# Side-chain requirements of a minibinder for an archaeal redox protein

A site that combines exposed hydrophobic groups with charges of both signs poses a difficult chemical problem: a binder must cover the former without stranding the latter away from water or a partner. The target here, a putative redox protein and regulator of disulfide bond formation from Archaeoglobaceae, presented phenylalanines and a proline beside arginine, lysine and glutamate side chains.

Target sequence, possibly a single domain: MKVRKSVDCIGMFCPTPLFEARKAVEEVEVGEIVEVLADDPSAKKDIPEWAERAGHEVVDVKEDDGVFIIKIRRGV

Starting 74-residue minibinder: SNEIIKEILKEIRKKGPKGYKELKDLIIENGLDKEVLEQIPKVMENPDKSDEQRAQTMKSAVDFLLDELDKQDQ

Co-folded model of the target and the binder:
């Protein structure tokens, strides 16, 4: 899967990574993928839940050395 | 108009956390992004959150709303 945009939210606190994810998804085309990097534990739950509620698809969630890597495909 | 709302948002940004009530009122009165209104109380009204978290939350919320309004003006 090709990532169209990657957003670095490491060091940010909830809800800032969520706002950055929303902004990034709006900046890509439907079907394109945004990758969000965050180390706030709340982001692991909050960003996927927002994405599903907003009509997007969470295509991958990984954790590497305390950093969550969340890939979202824009659905609308 | 969005220009007036943007100027009010910029004044709120200068206040930082002290501008919280004004930010909530502005979102409600002007029908701005309601999810921002849902999210910011989780930090601003939680006594366990730090001053750093409150300051970051206010700045990011205001900046997000300004960006949304800029996109509407295009």
């Amino acid at each position: 899967m090709k990532v169209r945009k990657s957003v670095d939210c490491i060091g940010m606190f909830c809800p800032t990574p969520l706002f950055e994810a929303r902004k990034a998804v709006e900046e890509v085309e439907v079907g394109e993928i945004v990758e969000v990097l965050a180390d706030d534990p709340s982001a692991k739950k909050d960003i996927p839940e927002w994405a599903e509620r907003a009509g997007h698809e969470v295509v991958d969630v990984k954790e590497d050395d305390g950093v969550f890597i969340i890939k979202i495909r824009r659905g609308v | 108009s969005n220009e007036i709302i943007k100027e009010i948002l910029k004044e709120i940004r200068k206040k930082g956390p002290k501008g919280y009530k004004e930010l909530k009122d502005l979102i409600i009165e002007n029908g701005l992004d309601k999810e921002v209104l849902e999210q910011i109380p989780k930090v601003m009204e939680n006594p366990d959150k730090s001053d750093e978290q409150r300051a970051q939350t206010m700045k990011s919320a205001v900046d997000f709303l300004l960006d949304e309004l800029d996109k509407q003006d295009q």

All structures and changes in binding were computed, not measured. Each variant was compared with its parent, the best design up to that point. Residues belong to the binder unless assigned to the target.

## 1. Positions 52, 60 and 71

Think of aspartate in place of Glu52, glutamine in place of Ser60 and glutamate in place of Lys71 as a large predicted downgrade to binding. In the parent, Glu52 lay against target Phe13, Ser60 hydrogen-bonded to target Thr16, and Lys71 formed salt bridges with target Glu26 and Glu27. The variant could not be placed reliably; crowding at 60 and charge repulsion at 71 were both plausible causes.

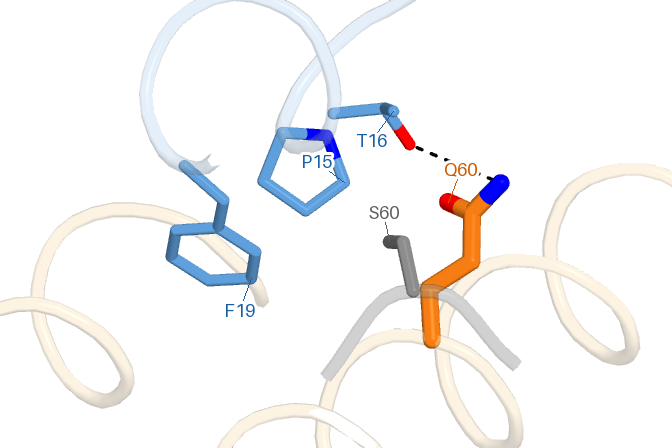
Glutamine (orange) in place of Ser60 (gray), with target Pro15, Thr16 and Phe19 (blue). Dashes in these pictures mark polar contacts in a single prediction; the description keeps to bonds found in a majority of the models.

## 2. Position 53

There was reason to expect that tyrosine in place of Gln53 made binding much weaker. Glutamine had rested against Phe13 in a target loop, whereas tyrosine yielded no dependable complex. Its large, rigid ring may have fitted that loop poorly.

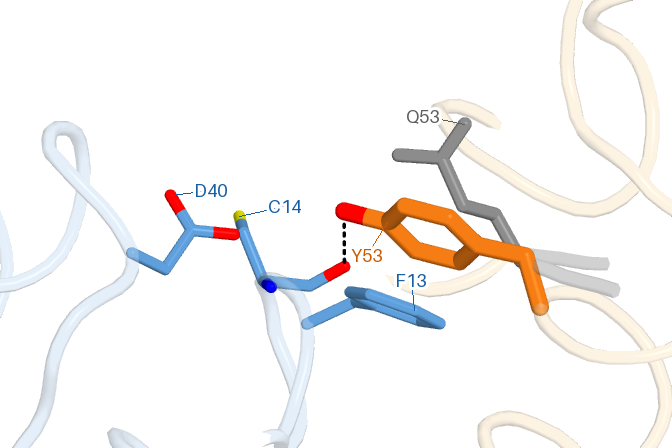
Tyrosine in place of Gln53, with target Phe13 and Cys14.

## 3. Positions 39, 67 and 68

Honestly, the variant with isoleucine in place of Gln39, asparagine in place of Asp67 and aspartate in place of Glu68 looked like a long step backward in predicted binding. Gln39 had covered target Pro15, Leu18 and Phe19, Asp67 had touched target Lys23, and Glu68 had paired with target Arg22. The new binding geometry was uncertain, and no single replacement could be blamed.

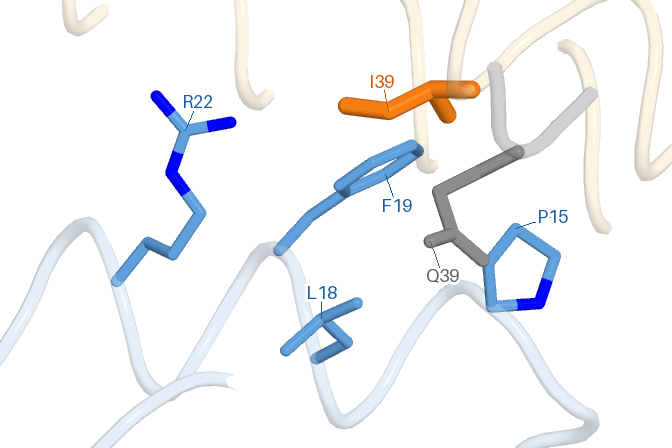
Isoleucine in place of Gln39, overlaid on the parent's pose, with target Pro15, Leu18 and Phe19.

## 4. Positions 56, 64 and 67

Valine in place of Gln56, with glutamate in place of both Phe64 and Asp67, amounted to a severe predicted downgrade. Gln56 had hydrogen-bonded to the target's Phe13 backbone and Thr16, while Phe64 lay across target Phe19, Arg22 and Lys23. No credible arrangement emerged, perhaps because valine lacks hydrogen-bonding groups and glutamate cannot supply an aromatic face.

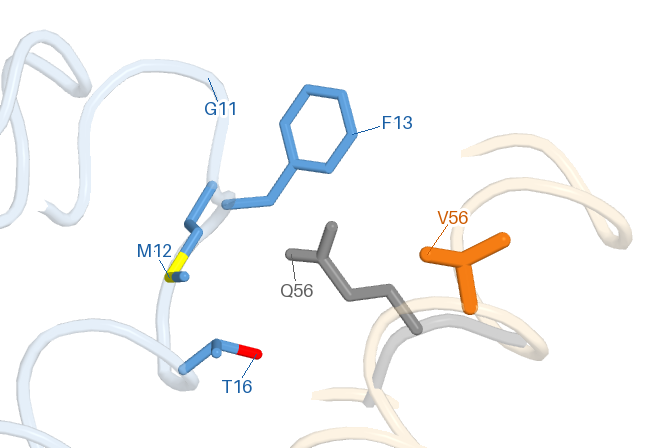
Valine in place of Gln56, overlaid on the parent's pose, with target Phe13 and Thr16.

## 5. Positions 35, 67 and 68

There was reason to expect weaker binding from aspartate in place of both Glu35 and Glu68, together with alanine in place of Asp67. Asp35 kept the salt bridges to target Arg22 and Arg53, and Ala67 still touched target Lys23 while removing a negative charge near target Glu27. Asp68, however, lost the bridge to target Arg22 yet stayed near target Glu26, possibly retaining a repulsion without its compensation.

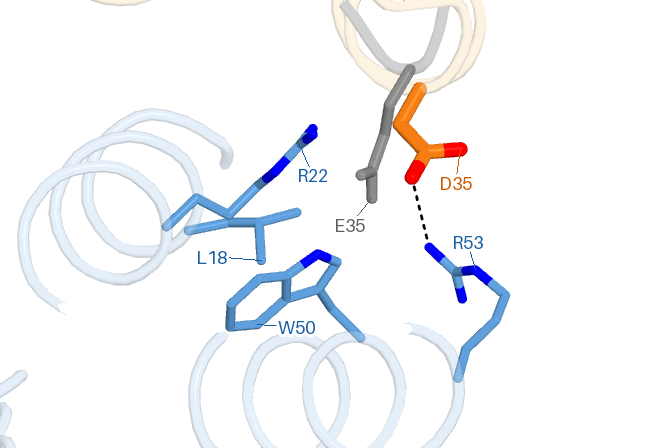
Aspartate in place of Glu35, with target Arg22 and Arg53.

## 6. Position 56

The variant with tyrosine in place of Gln56 frankly looked like a major setback for predicted binding. Tyrosine touched target Thr16 but made neither of glutamine's hydrogen bonds, suggesting that the amide mattered. Contacts shifted elsewhere too: Glu35 lost target Arg22, and Lys42 paired with target Asp46.

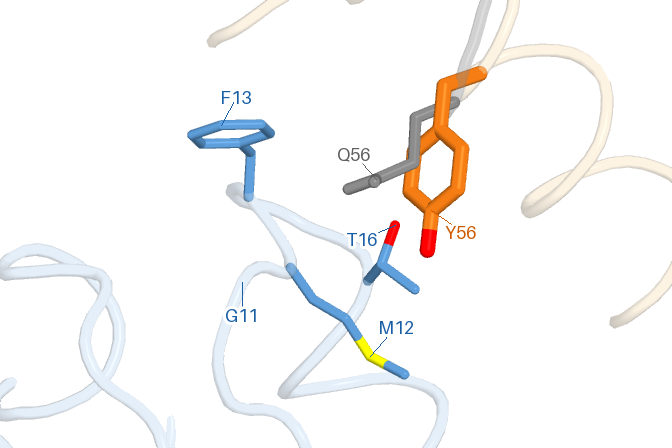
Tyrosine in place of Gln56, with target Phe13 and Thr16.

## 7. Positions 39, 40 and 68

Think of aspartate in place of Gln39, valine in place of Ile40 and glutamine in place of Glu68 as a predicted upgrade to binding. Asp39 retained only the contact with target Pro15, and Val40 still met target Phe19. Gln68 merely grazed target Arg22 and Glu26, giving up both a salt bridge and a like-charge encounter, while Lys71 gained a hydrogen bond to the target's Lys23 backbone. Reduced repulsion or easier seating of smaller side chains may have helped, although the effects were not separated. All three replacements were carried forward.

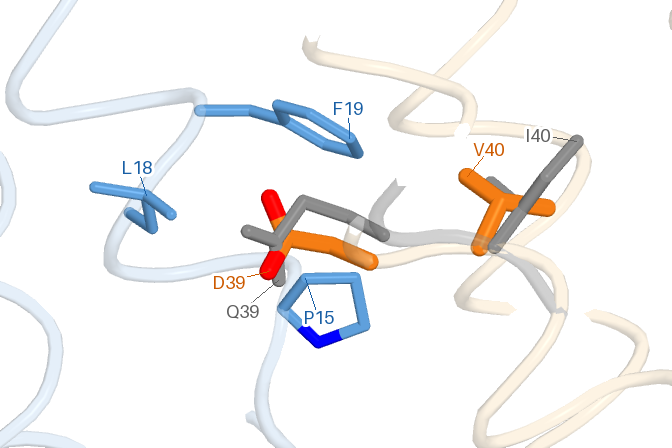
Aspartate in place of Gln39 and valine in place of Ile40, with target Pro15, Leu18 and Phe19.

## 8. Positions 4, 39 and 56

There was reason to expect much weaker binding with glutamate in place of Ile4, phenylalanine in place of Asp39 and serine in place of Gln56. Neither residue at position 4 steadily touched the target. Phe39 left target Pro15 for target Leu18, Asp46 and Trp50. Serine, probably too short, lost glutamine's hydrogen bonds and its contact with target Met12.

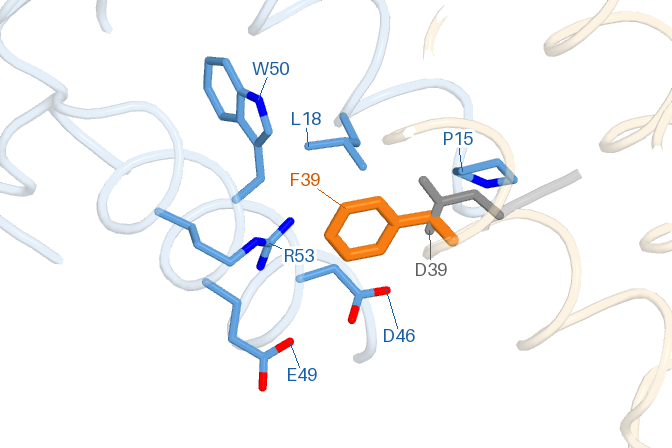
Phenylalanine in place of Asp39, with target Leu18, Asp46 and Trp50.

## 9. Positions 39 and 60

Honestly, leucine in place of both Asp39 and Ser60 looked like a large step backward in the predictions. The original residues had met target Pro15 and Thr16, respectively, but the variant had no well-defined placement. Exchanging serine's hydroxyl for hydrocarbon bulk was one possible cause.

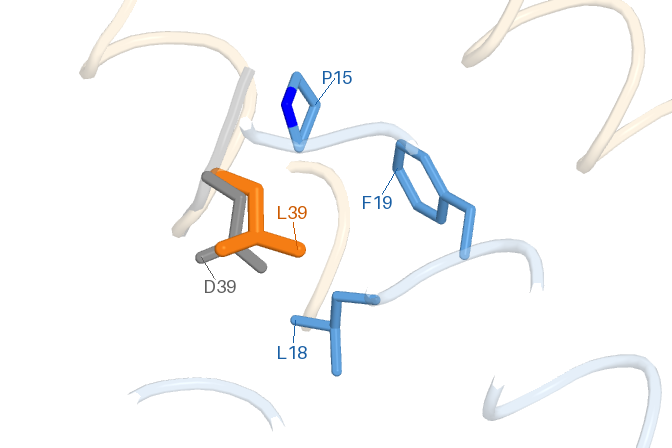
Leucine in place of Asp39, with target Pro15, Leu18 and Phe19.

## 10. Position 60

Isoleucine in place of Ser60 represented a steep downgrade in computed binding. It leaned on target Phe19 instead of hydrogen-bonding to target Thr16, and Gln56 lost its bond to the target's Phe13 backbone. A branched, nonpolar group apparently disturbed the neighbouring turn of helix 4 as well.

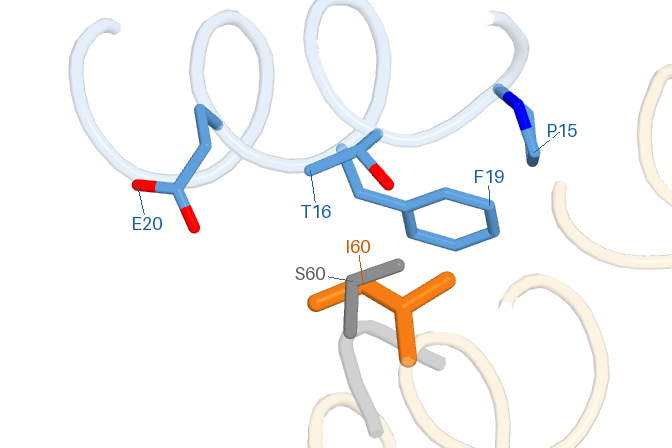
Isoleucine in place of Ser60, with target Thr16 and Phe19.

## 11. Positions 35 and 60

There were grounds to expect that aspartate in place of Glu35 and valine in place of Ser60 made binding far weaker. Asp35 kept the bridge to target Arg53 and touched target Trp50. Valine, like isoleucine, exchanged target Thr16 for Phe19, while Glu52 and Gln53 lost target Phe13. This again suggested a need for serine's small, polar side chain.

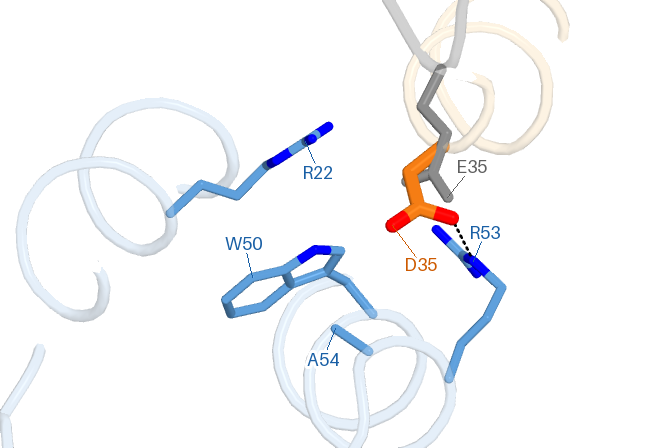
Aspartate in place of Glu35, with target Trp50 and Arg53.

## 12. Position 53

The variant with phenylalanine in place of Gln53 looked, frankly, like a large predicted step backward. The ring kept the contact with target Phe13 and added target Cys14, while Gln56 lost target Met12. These modest changes did not explain so large a decline.

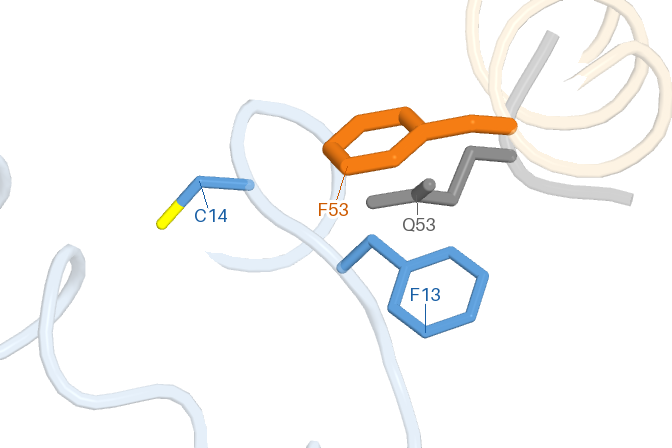
Phenylalanine in place of Gln53, with target Phe13 and Cys14.

## 13. Position 71

Think of valine in place of Lys71 as a major predicted downgrade. Lysine had bridged target Glu26 and Glu27 and hydrogen-bonded to the target's Lys23 backbone; valine made no lasting contact. This acidic patch appeared to reward a long, positively charged side chain.

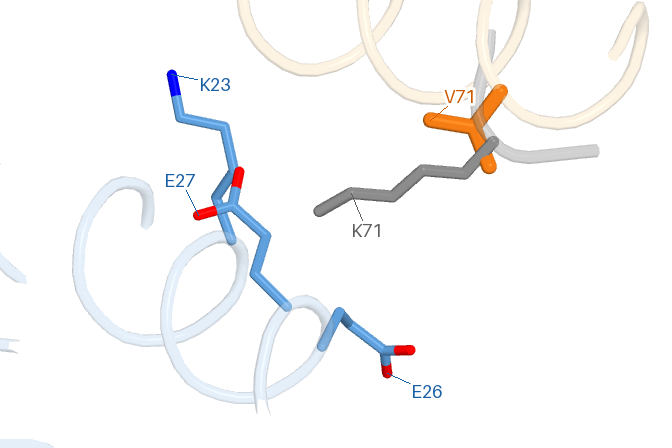
Valine in place of Lys71, with target Lys23, Glu26 and Glu27.

## 14. Position 57

There was reason to expect that phenylalanine in place of Thr57 weakened binding greatly. Threonine had sat against target Pro15, and the variant gave no trustworthy complex. There was probably too little room for a ring opposite the rigid proline.

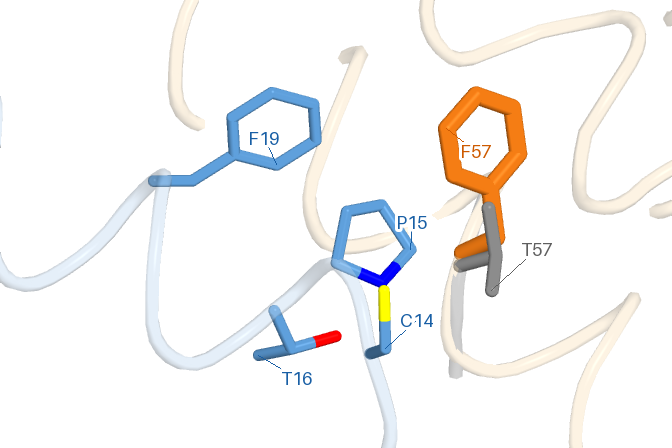
Phenylalanine in place of Thr57, with target Cys14, Pro15 and Thr16.

## 15. Positions 33 and 68

Honestly, tryptophan in place of Asp33 with glutamate in place of Gln68 looked like a severe setback in modelled binding. Asp33, in a binder loop, had paired with target Arg22, while Gln68 only brushed target Arg22 and Glu26. The variant's placement was unresolved, so a lost salt bridge and renewed repulsion remained conjectures.

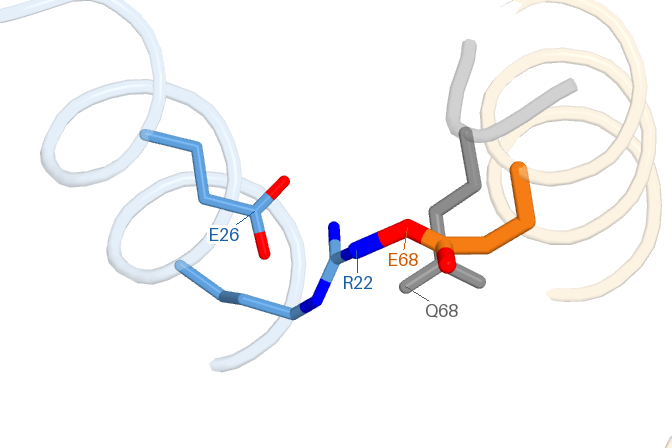
Glutamate in place of Gln68, with target Arg22 and Glu26.

## 16. Position 64

Tyrosine in place of Phe64 amounted to a large predicted downgrade. Both rings covered target Phe19, Arg22 and Lys23, but target Arg22 switched its salt bridge from Asp33 to Asp39, and Gln68 gained a hydrogen bond to target Glu26. The added hydroxyl may have unsettled this polar network, though the contacts gave no clear cause.

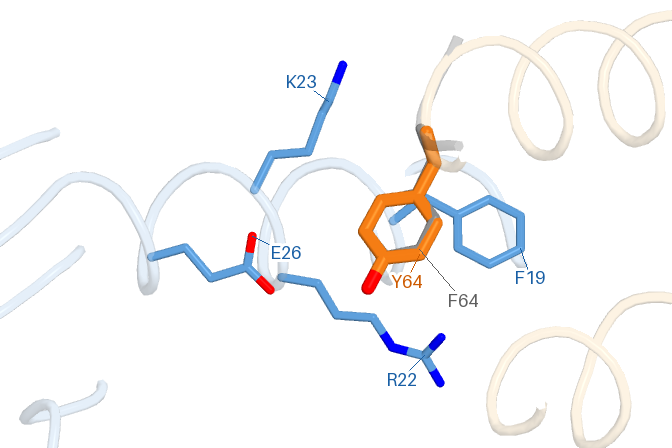
Tyrosine in place of Phe64, with target Phe19, Arg22 and Lys23.

## 17. Position 61

There was reason to expect far weaker binding with tryptophan in place of Ala61. Both side chains touched target Phe19. Gln53 gained a hydrogen bond to the target's Cys14 backbone, but Asp39 lost target Pro15, suggesting that the bulky indole hindered close approach.

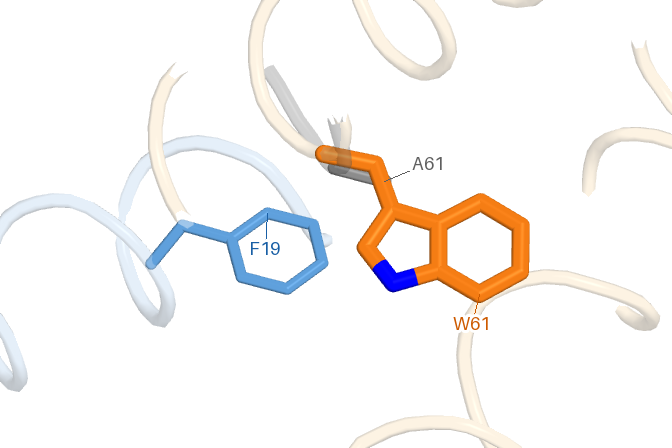
Tryptophan in place of Ala61, with target Phe19.

## 18. Position 53

Honestly, the variant with histidine in place of Gln53 looked like an improvement in predicted binding. Histidine stayed against target Phe13 and added a hydrogen bond to the target's Cys14 backbone. Its compact, polar ring may have suited this loop better than the larger rings of phenylalanine and tyrosine. This variant became the parent.

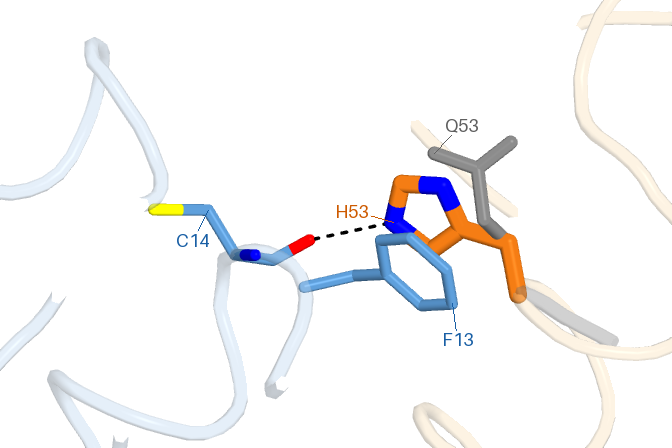
Histidine in place of Gln53, with target Phe13 and Cys14.

## 19. Positions 41 and 53

Think of isoleucine in place of Pro41 and glutamine in place of His53 as a predicted upgrade. Glutamine now matched histidine's contacts, including the bond to the target's Cys14 backbone, and neither residue at 41 steadily touched the target. Asp39 took over from Val40 against target Phe19, and Lys71 lost its hydrogen bond to the target's Lys23 backbone. Because proline interrupts helical hydrogen bonding, its removal may have steadied helix 3, but that replacement was never tested alone. Both were retained.

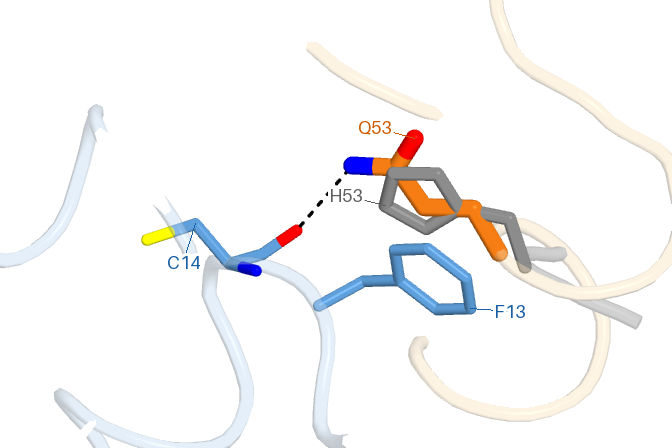
Glutamine in place of His53, with target Phe13 and Cys14.

## The preferred design and the demands of the site

Variant 19 was the best overall, with predicted binding far better than that of the starting design. It differed from the start by Asp39, Val40, Ile41 and Gln68.

Final sequence: SNEIIKEILKEIRKKGPKGYKELKDLIIENGLDKEVLEDVIKVMENPDKSDEQRAQTMKSAVDFLLDQLDKQDQ

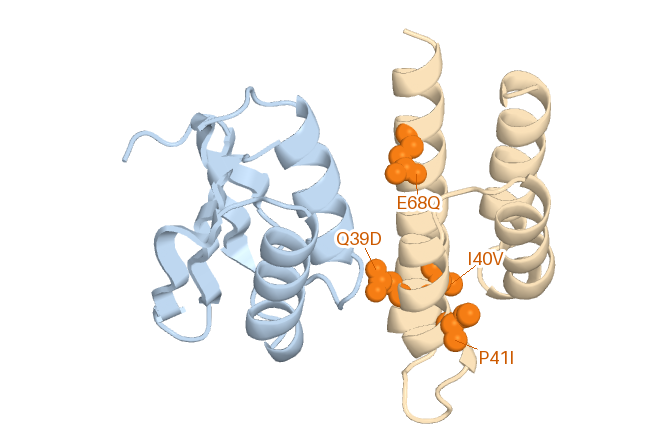
The final complex, with the target in pale blue, the binder in pale orange and side chains that differ from the start as orange spheres.

The predictions favored an interface carried mainly by helix 4. Against the target stretch from Met12 to Thr16, they preferred hydrogen-bonding side chains of suitable length: glutamine or histidine at 53, glutamine at 56 and serine at 60. Small residues at 57 and 61 accommodated target Pro15 and Phe19, while Val36 and Phe64 supplied hydrophobic cover for the latter. Complementary charges lay around this core, with Asp33 facing target Arg22, Glu35 facing target Arg53, and Lys71 facing target Glu26 and Glu27.

Support for Asp39, Val40, a neutral Gln68 and isoleucine instead of proline at 41 came only from combined replacements, as did the evidence against hydrophobic residues at 39. The clearest predicted liabilities were phenylalanine or tyrosine at 53, large rings at 56, 57 or 61, nonpolar branching at 60, a ring hydroxyl at 64 and loss of the lysine at 71.